Researcher: The target is a DUF4911 domain-containing protein from unclassified Desulfobacteraceae, possibly just one domain of it.

Target sequence: METIRKYYRAERKDIGFLRFIFEACDGIAVLTTLDPAQGRVVLCIAPGCESEAEMVLQCTNIRMEEITEGETTWR

Starting nanobody: QVQLVESGGGLVQAGGSLRLSCGASGTFDHIGIMGWYRQASGKQRELVASITLTLRPRYADSVKGRFTISRDNAKNTVYLQMNSLKPEDTAVYYCKASVSYRGEILDYWGQGTQVTVSS

Structure prediction before any mutation:
């Protein structure tokens, strides 16, 4: 039951596609929007799926900044 | 706008093979999913196979082990290798692509290609 959480900033226009593509990946990860105006999201990754989730992100060529959990609460 | 152009359909005897191709062109940010659906006469259109941009495939149970979907991201082209064909595979096969553009997800369909499997 332990998911791995990774936090990102992405452009608002890309969040919908990122959510869509992870929904198509048979439950390896779920993308949840924390702050749509600031583009802050969390990717909740199933245990053992970290490499596959990273591959999905790389294949999109979407610019994303990995951030810490503490950064999700500030502008 | 995205255009999908299908090729590779035709008439084949049971036990035979066909390879379908579908190329995508036009304006888009990403083609997230490409796939094949089929519609037999008098029936609803059904998913045959789909494949994500990370090359993760899905198959209908009726075609597992006989059909293989693949995708060339550099050419924006999806392929369906159909082996061990049966008369019940007879249908119009449609290419589908789910495409992102400017923050929207849009679905596009090809015009369809007929596959006929004779006894």
């Amino acid at each position: 039951m332990e998911t791995i959480r990774k936090y990102y900033r992405a452009e608002r226009k890309d969040i919908g596609f990122l959510r869509f593509i992870f929904e198509a990946c048979d439950g390896i990860a779920v993308l949840t929007t924390l702050d749509p105006a600031q583009g802050r999201v969390v990717l909740c990754i199933a245990p053992g799926c970290e490499s596959e989730a990273e591959m999905v992100l790389q294949c999109t060529n979407i610019r994303m900044e990995e951030i810490t959990e503490g950064e999700t609460t500030w502008r | 706008q995205v255009q999908l152009v299908e090729s590779g359909g035709g008439l084949v005897q049971a036990g035979g093979s066909l390879r379908l191709s579908c190329g995508a062109s036009g304006t888009f940010d990403h083609i997230g999913i490409m796939g094949w659906y089929r519609q037999a006469s008098g029936k609803q259109r059904e998913l045959v196979a789909s494949i994500t941009l990370t090359l993760r495939p899905r198959y209908a149970d009726s075609v597992k082990g006989r059909f293989t979907i693949s995708r060339d991201n550099a050419k924006n082209t999806v392929y369906l290798q159909m082996n061990s064909l049966k008369p019940e595979d007879t249908a119009v096969y449609y290419c589908k692509a789910s495409v992102s553009y400017r923050g929207e997800i849009l679905d596009y369909w090809g015009q369809g290609t007929q596959v006929t499997v004779s006894s």

Where is the site?

Modeller: It spans two helical stretches of the target, around F17 to A24 and M55 to T60, plus adjoining loops. All structures and binding effects here are computational predictions, with no experimental measurements behind them. Numbering is sequential along each chain.

Researcher: Edits are to the binder, each mutant being built on and compared with the running best. What about R to M at position 56, in CDR2?

Modeller: R56 forms salt bridges with target D26 and E52 and hydrogen-bonds to the C25 backbone. Predicted affinity is essentially unchanged, so the starting design stays. Methionine rests against target C25 and I28, and nonpolar contact may offset the lost polar bonds.

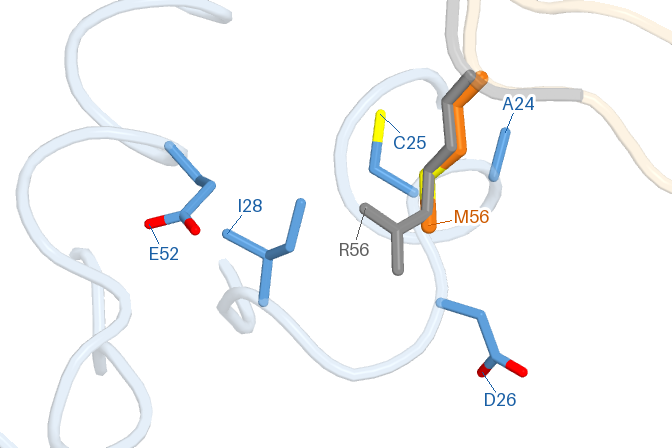
R to M at binder position 56 near target C25, D26, I28 and E52, with the old side chain gray, the new orange and the target blue. Throughout, dashed lines are the polar contacts of just the one model drawn; the discussion ignores those that don't recur across predictions.

Researcher: G to S at 32, R to K at 56 and S to D at 98?

Modeller: G32 grazes target F17 and I21, R56 makes its salt bridges, and S98 touches target F20. The calculation strongly disfavors this mutant and finds no reliable pose. Aspartate may be costly against an aromatic ring.

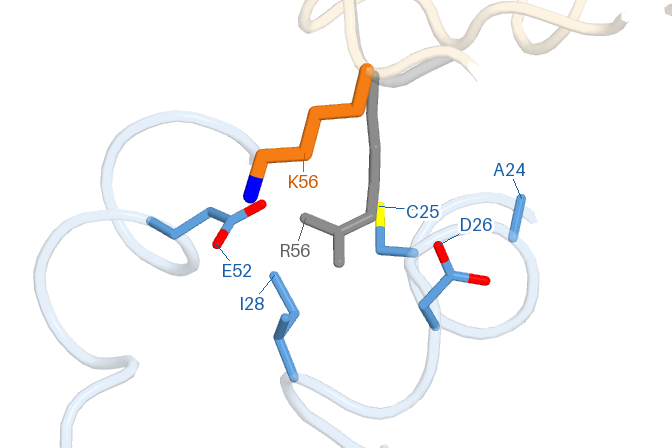
R to K at 56, overlaid on the earlier pose, near target D26 and E52.

Researcher: R to N at 56 with G to T at 103?

Modeller: R56 pairs with the target's acidic residues, while G103 brushes target K13. Predicted affinity decreases sharply, and the placement is uncertain. Asparagine may replace neither arginine's charge nor methionine's nonpolar reach, though threonine could also be responsible.

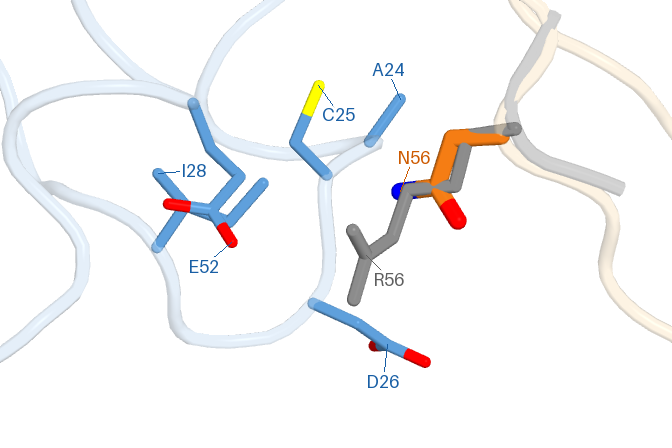
R to N at 56 near target C25, D26 and E52.

Researcher: L to I at 55, R to M at 56 and R to K at 58?

Modeller: L55 has no stable contact, R56 holds its salt bridges, and R58 skims target D26. The calculation favors this mutant, which becomes the running best. I55 meets target M55, V56 and C59, M56 meets C25 and I28, and K58 hydrogen-bonds to the A24 backbone. Binder T52 gains target I21, while T54 loses its contacts and H30 its hydrogen bond. Methionine alone is neutral, so the gain probably involves 55 or 58.

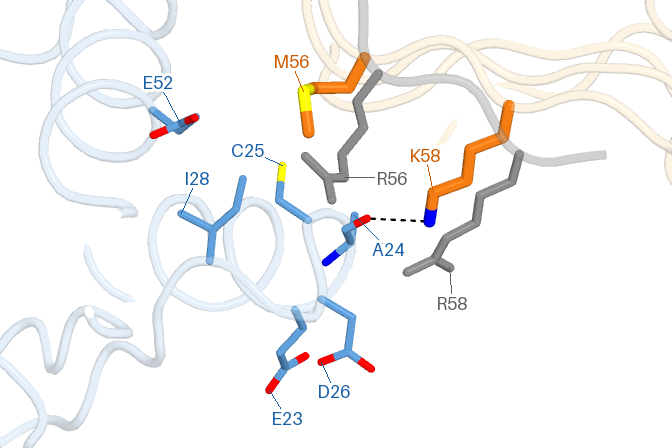
R to M at 56 and R to K at 58 near target A24, C25, D26 and I28.

Researcher: L to H at 53?

Modeller: L53 nestles among target I21, V56, C59 and T60. Predicted affinity decreases greatly, with no dependable pose. This largely nonpolar patch probably suits leucine better than a polar ring.

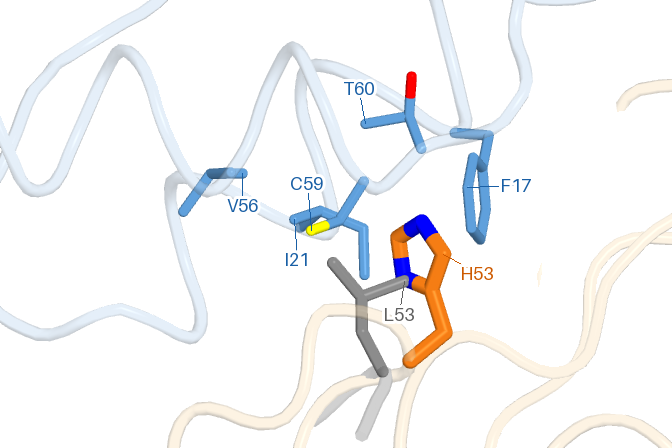
L to H at 53 near target I21, V56, C59 and T60.

Researcher: I to P at 55, S to R at 98 and I to Y at 105?

Modeller: I55 lies along target M55, V56 and C59; in CDR3, S98 touches F20, and I105 both F17 and F20. The combination is heavily disfavored by the calculation, and no clear pose emerges. Proline could distort CDR2, or the larger side chains could crowd the target's rings.

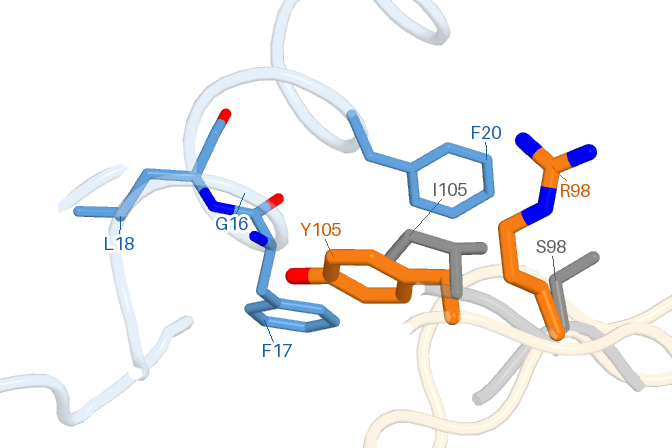
I to Y at 105 and S to R at 98, overlaid on the earlier pose, near target F17 and F20.

Researcher: I back to L at 55?

Modeller: I55 contacts target M55, V56 and C59. With leucine, predicted affinity decreases, so isoleucine stays. L55 makes no lasting contact, and small gains elsewhere don't compensate. Branching nearer the backbone apparently fits this helix better, which supports a role for I55 in the earlier gain.

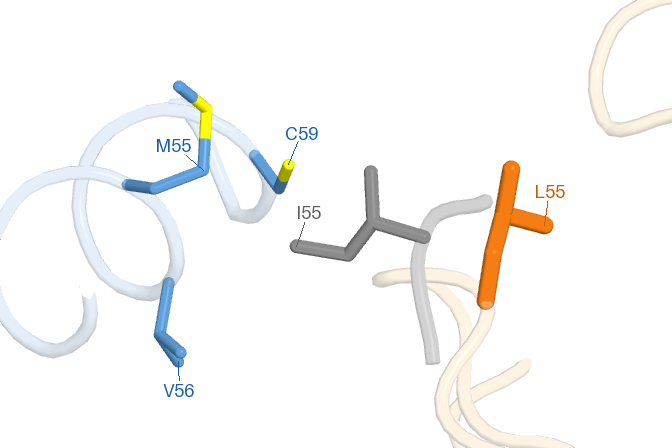
I to L at 55 near target M55, V56 and C59.

Researcher: T to V at 52?

Modeller: Binder T52 touches target I21. Predicted affinity increases, and valine joins the running best. It keeps I21 and adds A24. Swapping a hydroxyl for a methyl preserves shape and likely suits these nonpolar neighbors.

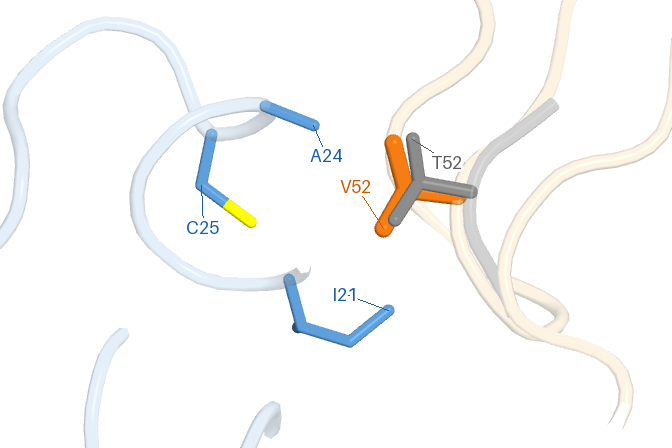
T to V at 52 near target I21, A24 and C25.

Researcher: H to F at 30, M to H at 56 and I to L at 105?

Modeller: H30, in CDR1, touches target F17 and I62, M56 only grazes C25, I28 and V56, and I105 leans on F17 and F20. The calculation strongly disfavors the mutant and cannot place it confidently. No contacts show which edit matters.

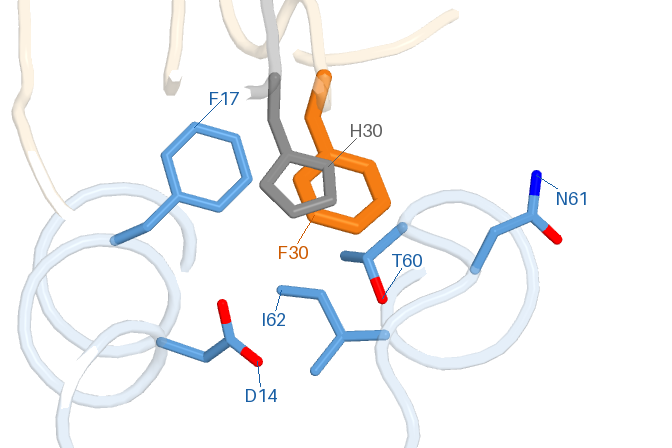
H to F at 30 near target F17, T60 and I62.

Researcher: I to H at 31 with L to K at 53?

Modeller: I31 brushes target F17, and L53 fills the patch around I21 and C59. There is a large decrease in predicted affinity, without a trustworthy pose. Burying lysine's charge is a plausible cause, consistent with the histidine result at 53.

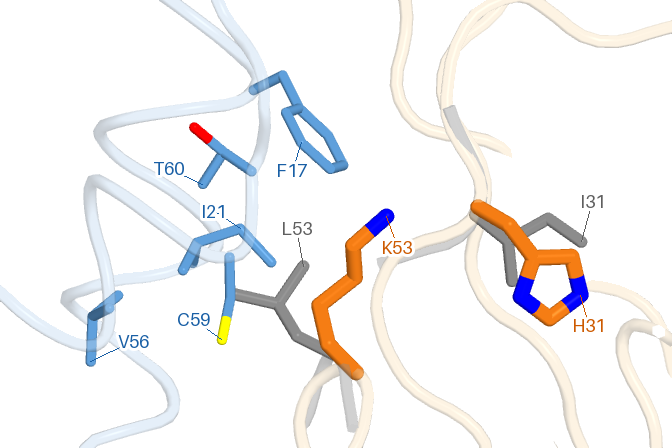
L to K at 53 and I to H at 31 near target F17, I21 and C59.

Researcher: I to T at 33, S to N at 98 and I to F at 105?

Modeller: All three original residues touch target F20, and I105 also touches F17. This mutant is strongly disfavored by the calculation. T33 only skims F20 and A24, N98 keeps F20, and F105 adds G16. Binder H30 gains a hydrogen bond to target D14, but S100 loses F17. Poorer packing around the two rings may outweigh the additions.

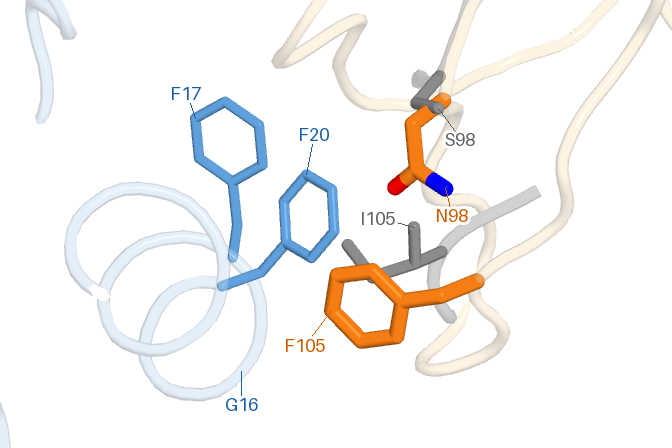
I to F at 105 and S to N at 98 near target G16, F17 and F20.

Researcher: V back to T at 52, with S to E at 100?

Modeller: V52 touches target I21 and A24, and S100 touches F17. Predicted affinity decreases steeply. T52 loses A24, while E100 still meets F17. Undoing the valine likely explains part, and a charge beside the ring may add to it.

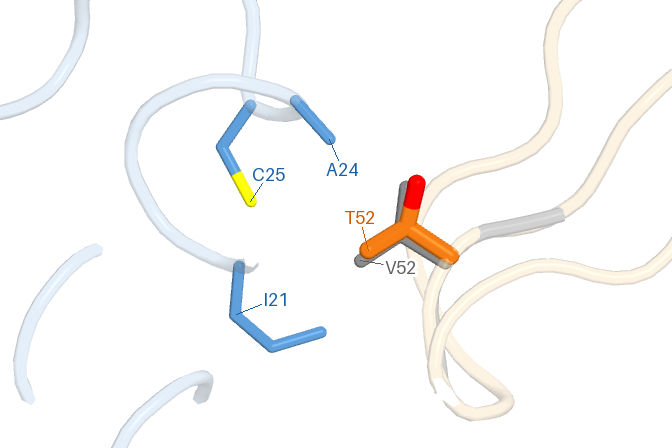
V to T at 52 near target I21, A24 and C25.

Researcher: H to R at 30 with I to V at 33?

Modeller: H30 rests on target F17 and I62, and I33 on F20. The calculation favors the pair, and both enter the running best. R30 keeps those contacts and hydrogen-bonds to the T60 backbone; V33 keeps F20, while binder L53 loses T60. Arginine's long chain and polar tip may help, but neither edit is isolated.

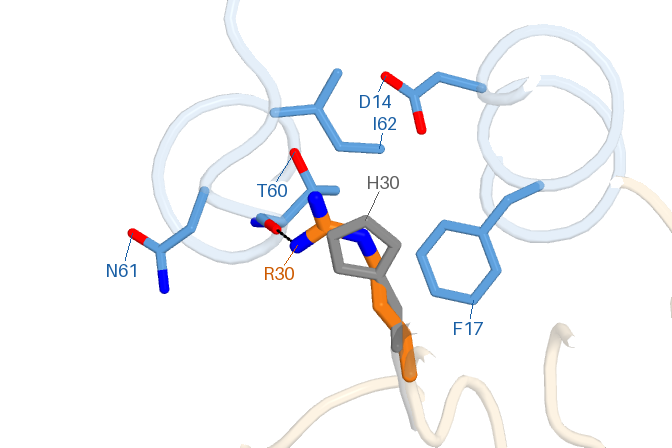
H to R at 30 near target F17, T60 and I62.

Researcher: G to D at 32, L to S at 53 and K to L at 58?

Modeller: G32 grazes target F17 and I21, L53 contacts I21 and C59, and K58 touches D26 and bonds to the A24 backbone. Predicted affinity decreases drastically, leaving the pose unresolved. Serine probably underfills the patch, and leucine cannot make lysine's hydrogen bond.

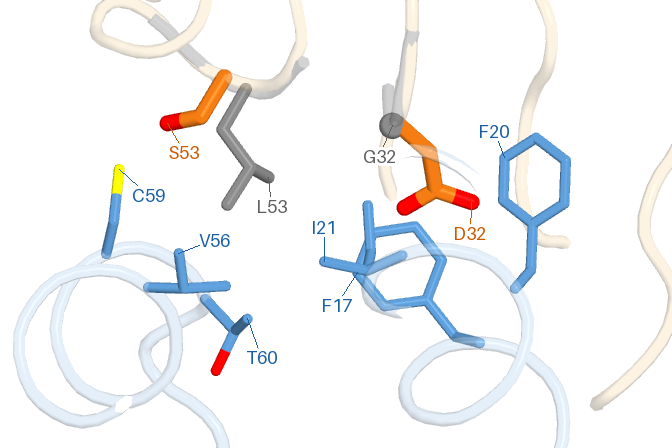
L to S at 53 and G to D at 32, overlaid on the earlier pose, near target F17, I21 and C59.

Researcher: R to I at 30?

Modeller: R30 touches target F17 and I62 and bonds to the T60 backbone. The edit is disfavored by the calculation. I30 contacts F17 and T60 but loses I62 and the hydrogen bond, suggesting that reach and a donor group matter here.

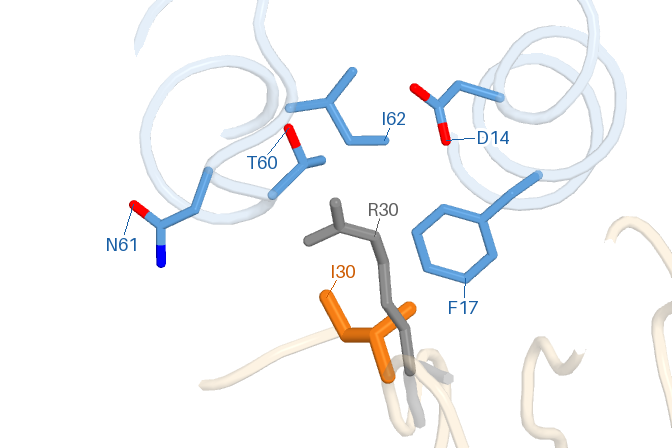
R to I at 30 near target F17, T60 and I62.

Researcher: R to Y at 30 with I to Y at 105?

Modeller: R30 spans target F17, T60 and I62, while I105 sits against F17 and F20. A large decrease in predicted affinity follows, with no settled pose. Either rigid ring might crowd the interface.

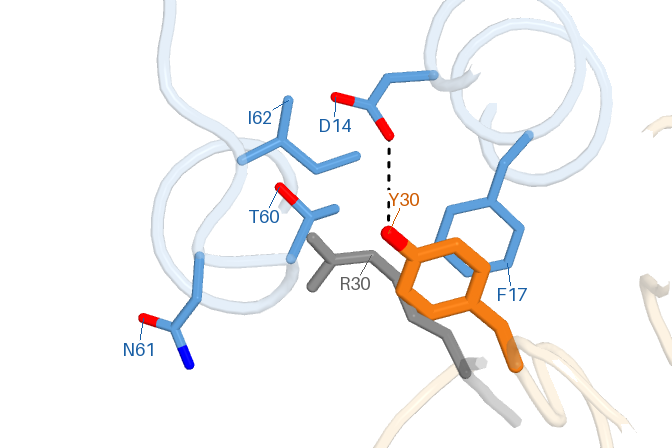
R to Y at 30 near target F17, T60 and I62.

Researcher: I to Q at 31, G to Y at 32 and I to V at 105?

Modeller: I31 and G32 lightly touch target F17, G32 also brushes I21, and I105 meets F17 and F20. The calculation heavily disfavors this mutant, whose placement is unclear. Tyrosine may not fit in glycine's space.

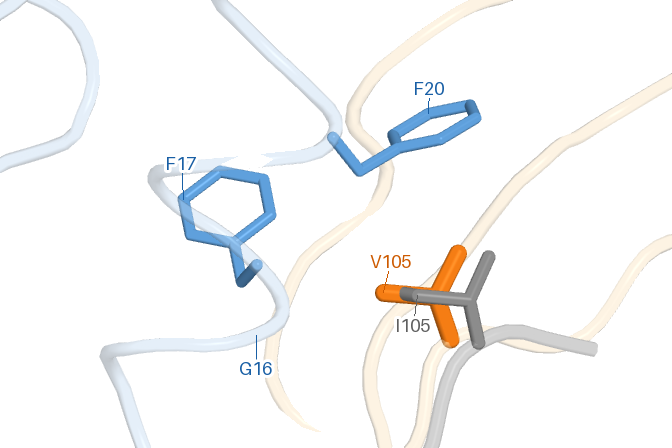
I to V at 105 near target F17 and F20.

Researcher: V to M at 33 with I to A at 105?

Modeller: Both original residues contact target F20, and I105 also covers F17. Predicted affinity decreases sharply, and no convincing pose appears. Alanine may leave a gap, or methionine may be too long.

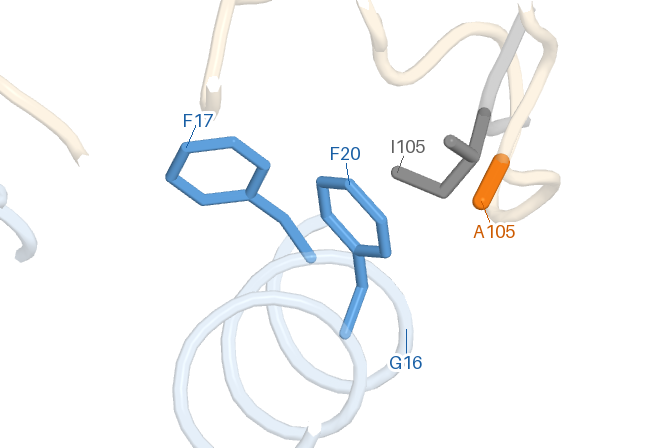
I to A at 105 near target F17 and F20.

Researcher: Which design is best overall?

Modeller: The one with R30, V33, V52, I55, M56 and K58. Its predicted affinity increases greatly over the start, and its modelled interface is confident.

Final sequence: QVQLVESGGGLVQAGGSLRLSCGASGTFDRIGVMGWYRQASGKQRELVASIVLTIMPKYADSVKGRFTISRDNAKNTVYLQMNSLKPEDTAVYYCKASVSYRGEILDYWGQGTQVTVSS

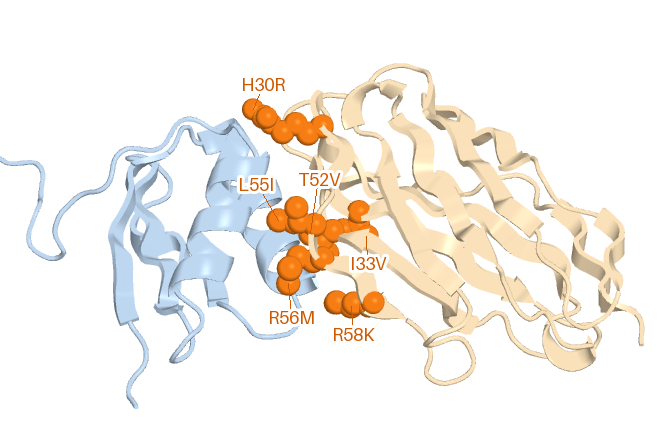
The final complex, with the target pale blue, the binder pale orange and side chains differing from the start as orange spheres.

Researcher: What does this target want from a binder?

Modeller: The predictions favor closely fitted aliphatic side chains: binder V52 against target I21, A24 and C25, L53 against I21 and C59, and I55 against M55, V56 and C59. Target F17 and F20 are covered by binder V33, I105 and the small S98 and S100. At the edges, the favored design has long hydrogen-bond donors, R30 and K58, reaching the target backbone at T60 and A24. Position 56 accepts methionine, so its salt bridges appear dispensable.

The predictions argue against polar residues at 52 and 53, leucine at 55 and isoleucine at 30. Replacing G32, S98, S100 or I105 is also disfavored, though that evidence comes only from combined edits.